# Mutating a nanobody against phage tail assembly chaperone G

A surface made of helices and loops poses a mixed chemical problem: hydrophobic side chains favor burial, while polar groups need new hydrogen-bond partners wherever water is displaced. A nanobody faces this problem at the site considered here, on phage tail assembly chaperone G from Staphylococcaceae. All structures and outcomes below come from computer prediction, and none from experiment.

Target sequence: MSKSITLTNQNGEQKRYHRNNIKGRQAKKGVRLSLRISALSQSTRPEDIEKVEDYLDQAEEFIVKDLYGNQFTMDEFLDGIDGNNYLEFLMLQLTGSDEDAGKGL

Starting nanobody: EVQLVESGGGLVQTGDSLRLSCAASGSLHNVLSSAWFRQAPGKQRELVARVGLMGLTNYADFAKVRFTISRDTAKQTVYLQMSSLRPEDTAVYYCAVFTLEGAYWGQGTQVTVSS

Computed backbone of the complex, before any changes:
């Protein structure tokens, strides 16, 4: 249940950050965000596309501020993760694991 | 560059079943959803089925009962199981994959359903 995140800085150096086991309130919020992102990503309506972006921003903020207690800044988070694995990384932090997130067809 | 390759189309009779497959030739990243669309001659392309994050699915009304979308992420393949086919299902079926960086489309596979 304890989680960690590894971020790469501008010099290519990696640093690992740890968070405590999450409480039920945090788990509930993480699941809620993941479900909203998943449901909205299936919509064809233009207004839902903007909502997906908003929920991605909320998920990022939740991870940095709530889950990791500002051990790193938002810029350090966003610039420190591999862009090819962004969705997998995000969903893992929100729900613990989603082996299908961002992978395959 | 990643290519989507559809297969499984063909000429069948009313009431038959077909399974369409769509495989990616390389690695896709940040996939939001995979979908099947179809386009009959003289008509607009329309959604048939979509599967997205957490396995959530969405179907067009005409497909809800007779068609099933599924995927095998290890094989990077998405499927459309079509049953109880009717002449009005005759169309070119396209695989599409939507990612944070854009959409990929296959070239299409023809499904023809005769009376």
């Amino acid at each position: 249940m304890s989680k960690s995140i590894t971020l790469t800085n501008q010099n290519g150096e990696q640093k690992r950050y740890h968070r405590n086991n999450i409480k039920g309130r945090q788990a509930k919020k993480g699941v809620r965000l993941s479900l909203r992102i998943s449901a909205l990503s299936q919509s064809t309506r233009p207004e839902d596309i903007e909502k997906v972006e908003d929920y991605l921003d909320q998920a990022e903020e939740f991870i940095v501020k709530d889950l990791y207690g500002n051990q790193f800044t938002m810029d350090e988070f966003l610039d420190g993760i591999d862009g090819n694995n962004y969705l997998e990384f995000l969903m893992l932090q929100l729900t613990g694991s989603d082996e299908d997130a961002g992978k395959g067809l | 560059e990643v290519q989507l390759v559809e297969s499984g189309g063909g000429l069948v009779q009313t009431g038959d079943s077909l399974r369409l497959s769509c495989a990616a030739s390389g690695s896709l990243h940040n996939v939001l959803s995979s979908a099947w669309f179809r386009q009959a001659p003289g008509k607009q392309r329309e959604l048939v089925a979509r599967v997205g994050l957490m396995g959530l699915t969405n179907y067009a009304d005409f497909a809800k009962v007779r068609f099933t979308i599924s995927r095998d992420t290890a094989k990077q393949t998405v499927y459309l199981q079509m049953s109880s086919l009717r002449p009005e299902d005759t169309a070119v079926y396209y695989c599409a994959v939507f990612t944070l960086e854009g959409a990929y489309w296959g070239q299409g596979t023809q499904v023809t359903v005769s009376s």

Numbering is sequential along each chain rather than by an antibody scheme. Mutations are always in the nanobody, and target residues are identified as such. Each variant is built from and compared with the incumbent, the best design so far.

## Asparagine in place of Leu32

What happens when Leu32, which lies in CDR1 against target Ser41 and Leu87, becomes a polar amide?

The mutation is predicted to weaken binding and is dropped. The model finds no reliable placement for the variant, possibly because asparagine is costly to bury where leucine sat.

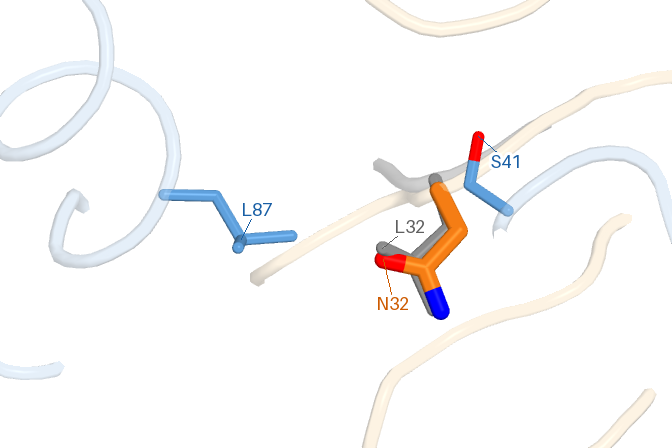
Asparagine in place of Leu32 near target Ser41 and Leu87, with the old side chain gray, the new one orange and target residues blue. Only one of the repeated predictions is pictured each time, with dashes for its possible hydrogen bonds; some don't hold up in repeat predictions, and the text doesn't count them.

## Leucine in place of Met54

Met54 in CDR2 rests on target Ser34, Leu35, Ser38 and Met91. How does branched leucine compare?

Predicted binding is about the same, so the incumbent stays. Leucine keeps those partners, and the backbone of nanobody Leu53 gains a hydrogen bond to target Ser38. Either hydrophobic side chain seems to suit this patch.

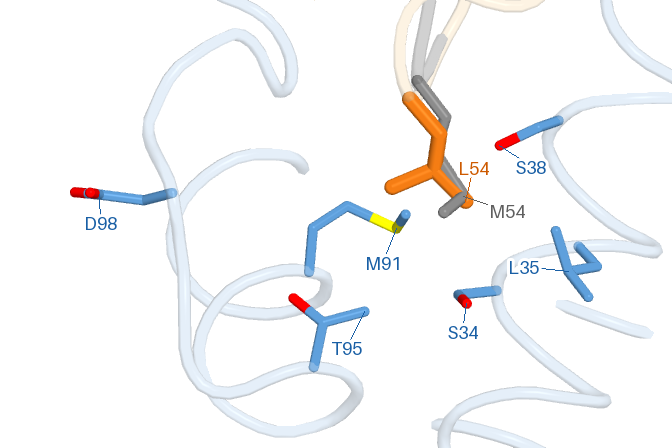
Leucine in place of Met54, with target Ser34, Leu35, Ser38 and Met91.

## Threonine in place of Ser34

The nanobody's Ser34, in CDR1, touches target Leu105 and hydrogen-bonds to its backbone. What does an extra methyl group do?

The model sees little difference, and serine stays. Threonine still touches target Leu105 but lacks the hydrogen bond, while nanobody Met54 loses contact with target Ser38. That hydrogen bond appears dispensable.

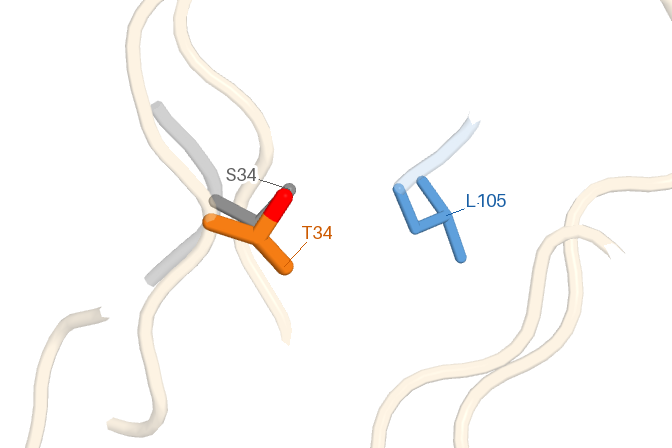
Threonine in place of Ser34, beside target Leu105.

## Histidine in place of Phe98

Phe98 in CDR3 has no consistent contact with the target. Does a smaller, more polar ring matter here?

It is predicted to improve binding, and the variant becomes the incumbent. His98 only grazes target Thr44, and nanobody Leu28 loses contact with target Leu105. These contacts do not explain the gain.

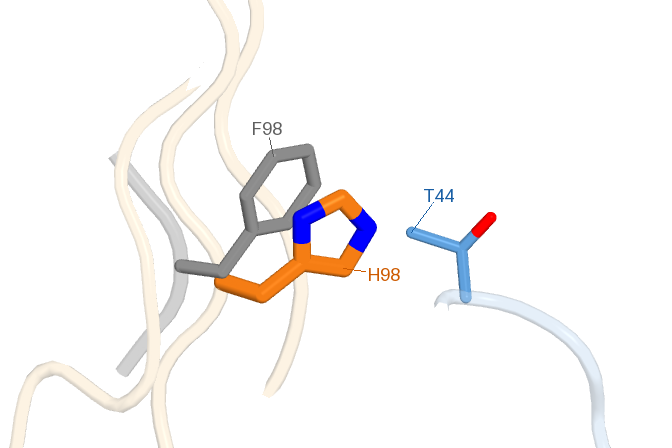
Histidine in place of Phe98, near target Thr44.

## Lysine in place of Leu32

In the incumbent, Leu32 leans on target Ser41. How does a long, positively charged side chain fare?

This variant is less likely to bind, by the model, and leucine stays. No dependable binding arrangement emerges. With asparagine also unfavorable, the position probably prefers a nonpolar side chain.

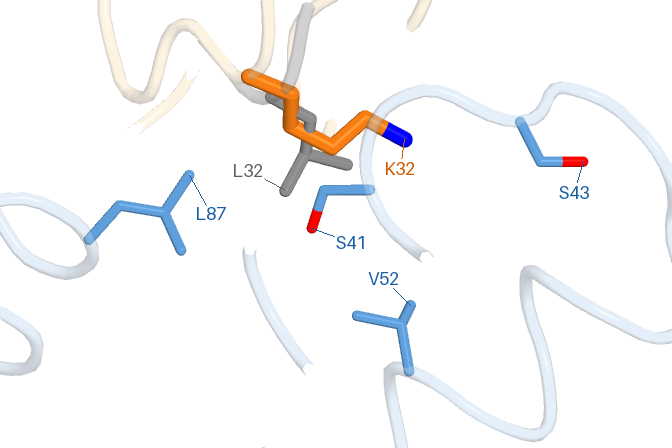
Lysine in place of Leu32, with target Ser41, Ser43, Val52 and Leu87.

## Arginine in place of His29

What follows when arginine replaces His29, the CDR1 residue lying against target Asn84?

The mutation is predicted to impair binding severely and is discarded. The model cannot place the variant with confidence, so the cause is uncertain. Arginine's length and charge may fit poorly beside this target loop.

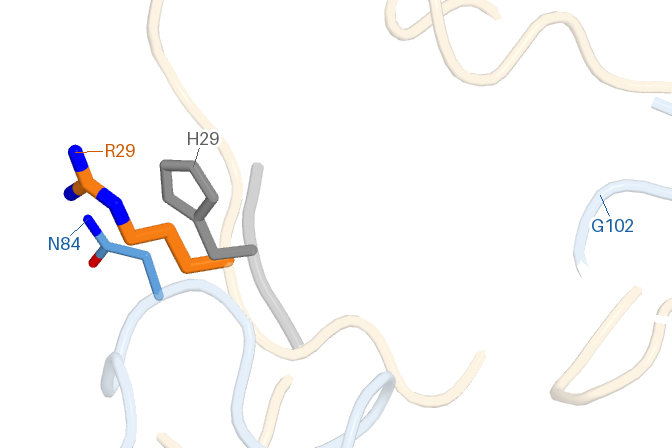
Arginine in place of His29, with target Asn84 and Gly102.

## Tyrosine in place of Leu56, phenylalanine in place of Leu100

Leu56 in CDR2 touches target Ser38 and hydrogen-bonds through its backbone to target Gln42. Leu100 in CDR3 contacts target Tyr86 and Leu87. What if both become aromatic?

Together the mutations are predicted to weaken binding greatly, and neither is kept. No convincing complex forms in the model. Either ring could be too bulky, but their effects cannot be separated.

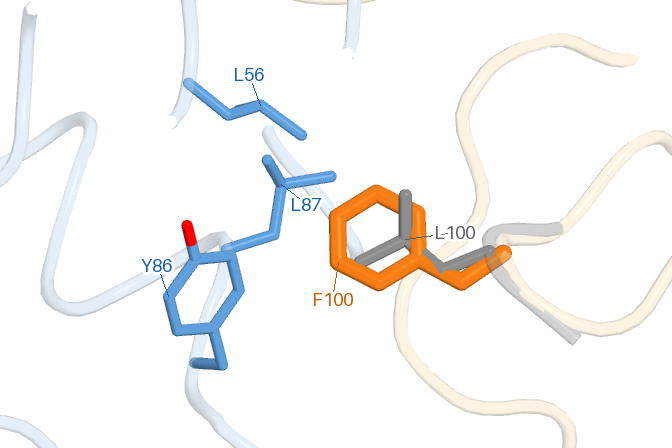
Phenylalanine in place of Leu100, with target Leu56, Tyr86 and Leu87.

## Isoleucine in place of Arg50

Arg50 in CDR2 lies against target Gln42 and hydrogen-bonds to its backbone. What comes of a shorter, uncharged residue?

The change is predicted to strengthen binding and joins His98 in the incumbent. Ile50 still touches target Gln42, though both its hydrogen bond and that of nanobody Leu56 disappear. The nanobody's Leu53 backbone now bonds to target Ser41, and its Leu100 reaches target Leu56. Removing arginine's bulk may let the surfaces settle together.

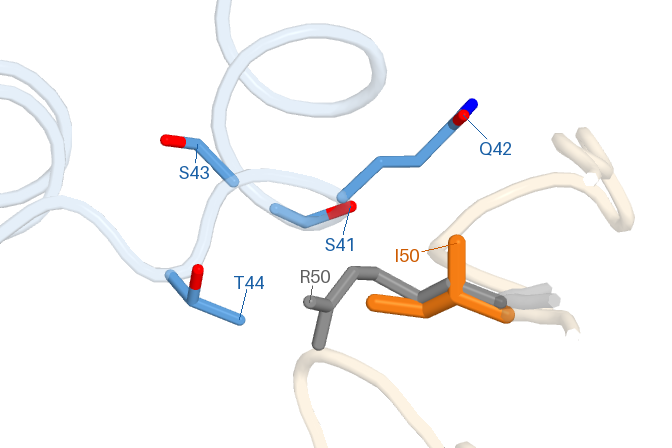
Isoleucine in place of Arg50, with target Ser41, Gln42, Ser43 and Thr44.

## Arginine in place of Val31, valine in place of Leu100

Val31 in CDR1 touches target Gly102 and Gly104, sharing a backbone hydrogen bond with the former. Leu100 contacts target Leu56, Tyr86 and Leu87. How does enlarging one and shortening the other turn out?

By the model, the variant is less likely to bind, so the incumbent stands. Arg31 touches target Leu105 but loses the backbone bond, and Val100 only brushes target Leu56 and Leu87. Nanobody Leu32 gains target Val52, while Met54 loses target Met91. Either mutation could be responsible.

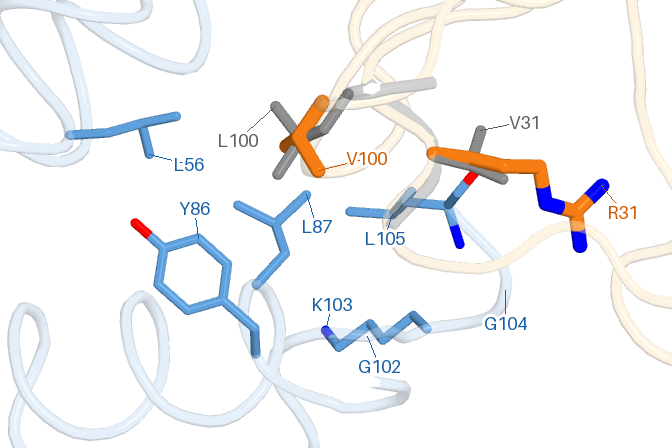
Arginine in place of Val31 and valine in place of Leu100, with target Leu56, Tyr86, Leu87 and Gly102 through Leu105.

## Histidine in place of Ser33, threonine in place of Leu56

Ser33 in CDR1 hydrogen-bonds to the backbone of target Ser41, and nanobody Leu56 touches target Ser38. What do histidine and threonine bring?

The pair is predicted to improve binding, and both are carried forward. His33 keeps serine's hydrogen bond. Thr56 touches target Gln42 and bonds to it through its backbone, and nanobody Asn58 bonds to that glutamine too. Nanobody Leu32 and Leu53 give up some contacts. Better polar pairing around target Gln42 may explain the gain, though neither mutation can be credited alone.

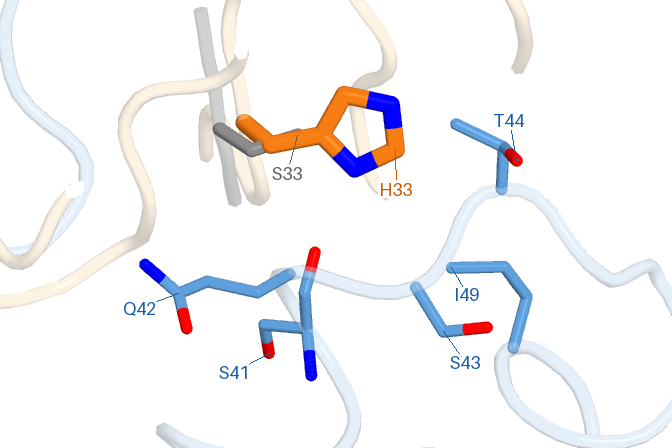
Histidine in place of Ser33, with target Ser41 through Thr44 and Ile49.

## Tyrosine in place of Gly52

Gly52 in CDR2 makes only glancing contact with target Gln42. What is the effect of adding a large ring?

Tyrosine is predicted to impair binding sharply, and glycine stays. The variant has no reliable bound position. There may be too little room, or the loop may need glycine's backbone freedom.

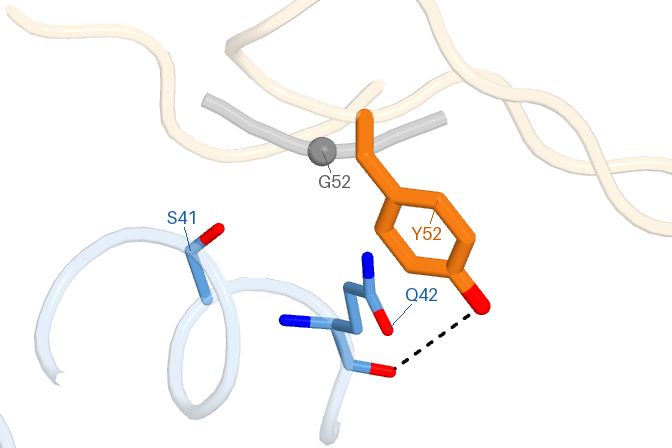
Tyrosine in place of Gly52, with target Ser41 and Gln42.

## Tryptophan in place of Ser34, serine in place of Ile50

Nanobody Ser34 touches and hydrogen-bonds to target Leu105, while Ile50 rests on target Gln42. What happens when the first grows and the second shrinks?

This variant is far less likely to bind, by the model, and is set aside. Trp34 has no stable target contact, and Ser50 hardly reaches target Gln42. Nanobody Asn58 loses its hydrogen bond, although Leu53 gains target Ser38 and Ser41. Crowding by tryptophan and a gap left by serine are both plausible.

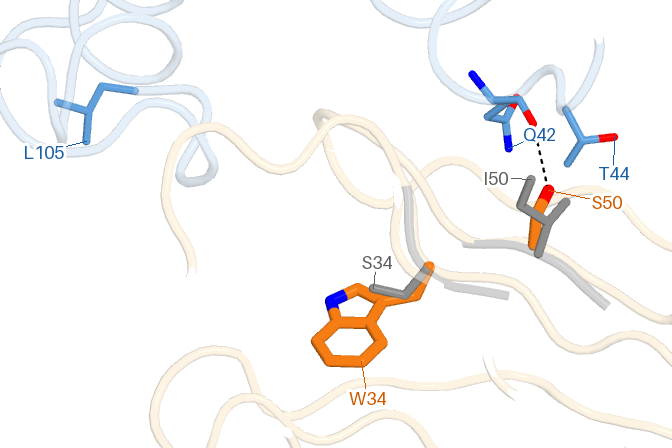
Tryptophan in place of Ser34 and serine in place of Ile50, with target Gln42, Thr44 and Leu105.

## Tryptophan in place of Leu100

Leu100 sits against target Leu56, Tyr86 and Leu87. How does tryptophan compare on this hydrophobic patch?

It is predicted to weaken binding greatly, so leucine remains. Trp100 contacts target Glu53 and Leu56, leaving Tyr86 and Leu87, and nanobody Asn58 loses its bond to target Gln42. The ring seems too large for leucine's seat. The earlier phenylalanine and valine variants are consistent with a size preference, though each carried another mutation.

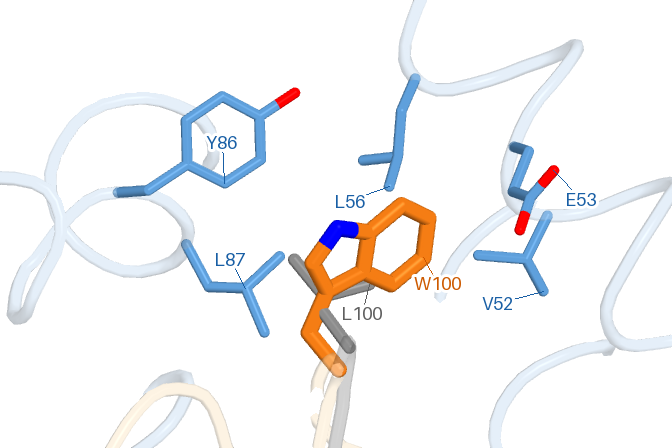
Tryptophan in place of Leu100, with target Glu53, Leu56, Tyr86 and Leu87.

## Serine in place of His29, isoleucine in place of Asn30

His29 touches target Asn84. Its CDR1 neighbor Asn30 contacts target Leu87, hydrogen-bonds to the backbones of target Gly83, Tyr86 and Leu87, and pairs backbone to backbone with target Gly102. What results from replacing both?

The mutations are predicted to impair binding heavily and are dropped. The model settles on no trustworthy complex. Isoleucine cannot make asparagine's side-chain hydrogen bonds, a likely cost, but losing His29 may also matter.

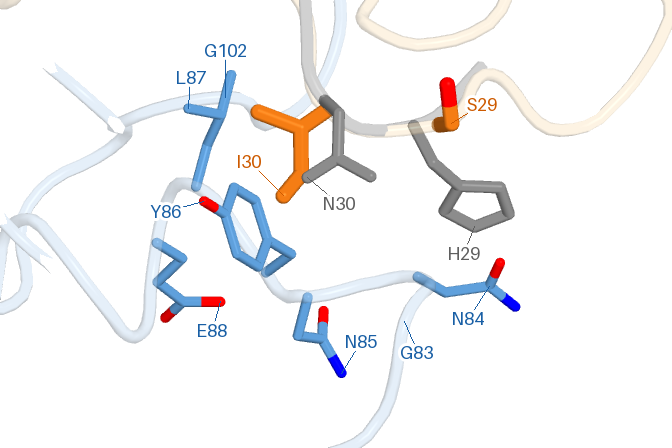
Serine in place of His29 and isoleucine in place of Asn30, overlaid on the earlier design's pose, with target Gly83 through Glu88 and Gly102.

## Threonine in place of Ile50

Ile50 lies against target Gln42. What changes with threonine, similarly branched but bearing a hydroxyl?

The variant is more likely to bind, by the model, and takes over as incumbent. Thr50 hydrogen-bonds to target Gln42 through both side chain and backbone, while nanobody Asn58 loses its bond. Nanobody His33 now touches target Gln42, and framework Phe37 meets target Thr44. Threonine probably combines a compact fit with a polar partner for glutamine.

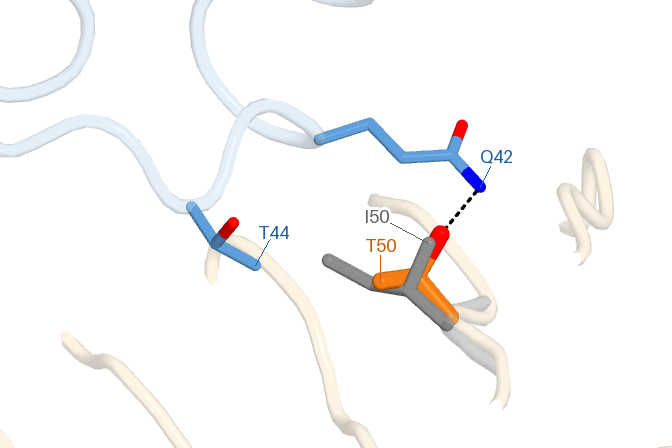
Threonine in place of Ile50, with target Gln42 and Thr44.

## Methionine in place of Leu53, serine in place of Thr56

Leu53 in CDR2 contacts target Leu87, Met91 and Ala101, and the Thr56 backbone bonds to target Gln42. Do these conservative mutations matter?

Predicted binding hardly moves, and the incumbent is retained. Met53 keeps target Met91 but trades its other partners for target Ile37. Ser56 keeps the backbone bond and adds a side-chain bond to target Gln42. Both may be tolerated, or their effects may cancel.

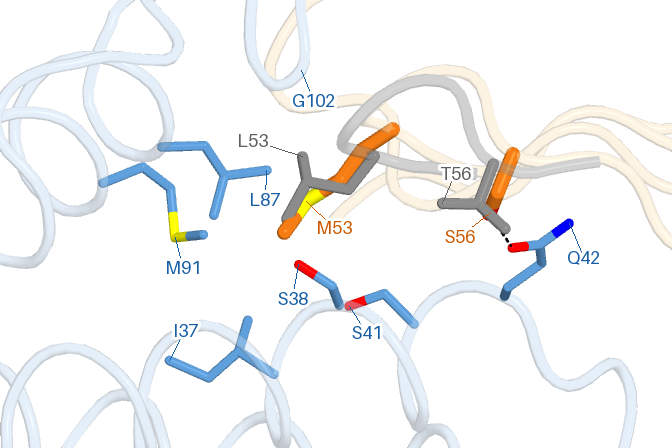
Methionine in place of Leu53 and serine in place of Thr56, with target Ile37, Gln42, Leu87 and Met91.

## What this target wants from a binder

The best design carries histidine in place of Ser33 and Phe98, and threonine in place of Arg50 and Leu56. Its interface is modelled with confidence, and it is predicted to bind far better than the starting nanobody.

Final sequence: EVQLVESGGGLVQTGDSLRLSCAASGSLHNVLHSAWFRQAPGKQRELVATVGLMGTTNYADFAKVRFTISRDTAKQTVYLQMSSLRPEDTAVYYCAVHTLEGAYWGQGTQVTVSS

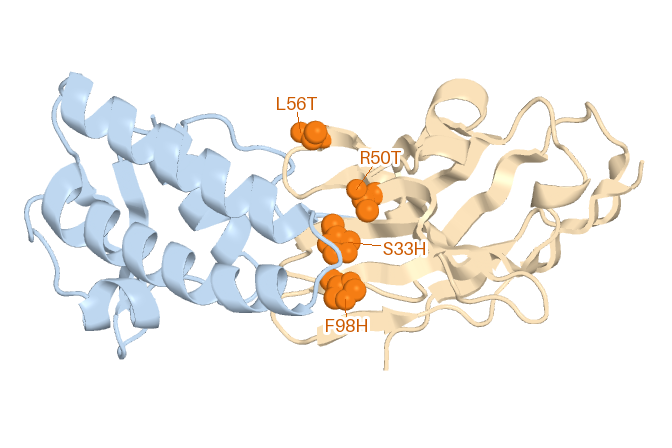
The final complex, with the target pale blue, the nanobody pale orange and side chains that differ from the start as orange spheres.

The predictions favor keeping nanobody His29 beside target Asn84, Asn30 bonded to the target backbone at Gly83, Tyr86 and Leu87, and the Asn30 and Val31 backbones paired with target Gly102. Target Leu105 lies among nanobody Ala24, Leu28, Arg71, Val78 and Val97, with a small hydroxyl residue at nanobody position 34.

They also favor medium-sized hydrophobic side chains: Leu32 against target Ser41 and Ile49, Leu53 and methionine or leucine at 54 against target Met91, and Leu100 against target Leu56, Tyr86 and Leu87. Around target Ser41 and Gln42, the preference is for hydrogen-bonding residues, especially Thr50, along with His33 and threonine or serine at 56. Nanobody His98 is favored for reasons that remain unclear.

The mutations to avoid, by these predictions, are asparagine or lysine at nanobody position 32, arginine at 29, tyrosine at 52 and tryptophan at 100. Replacing Asn30 or Val31, or putting large rings at 34 or 56, also looks risky, though those mutations appear only in pairs.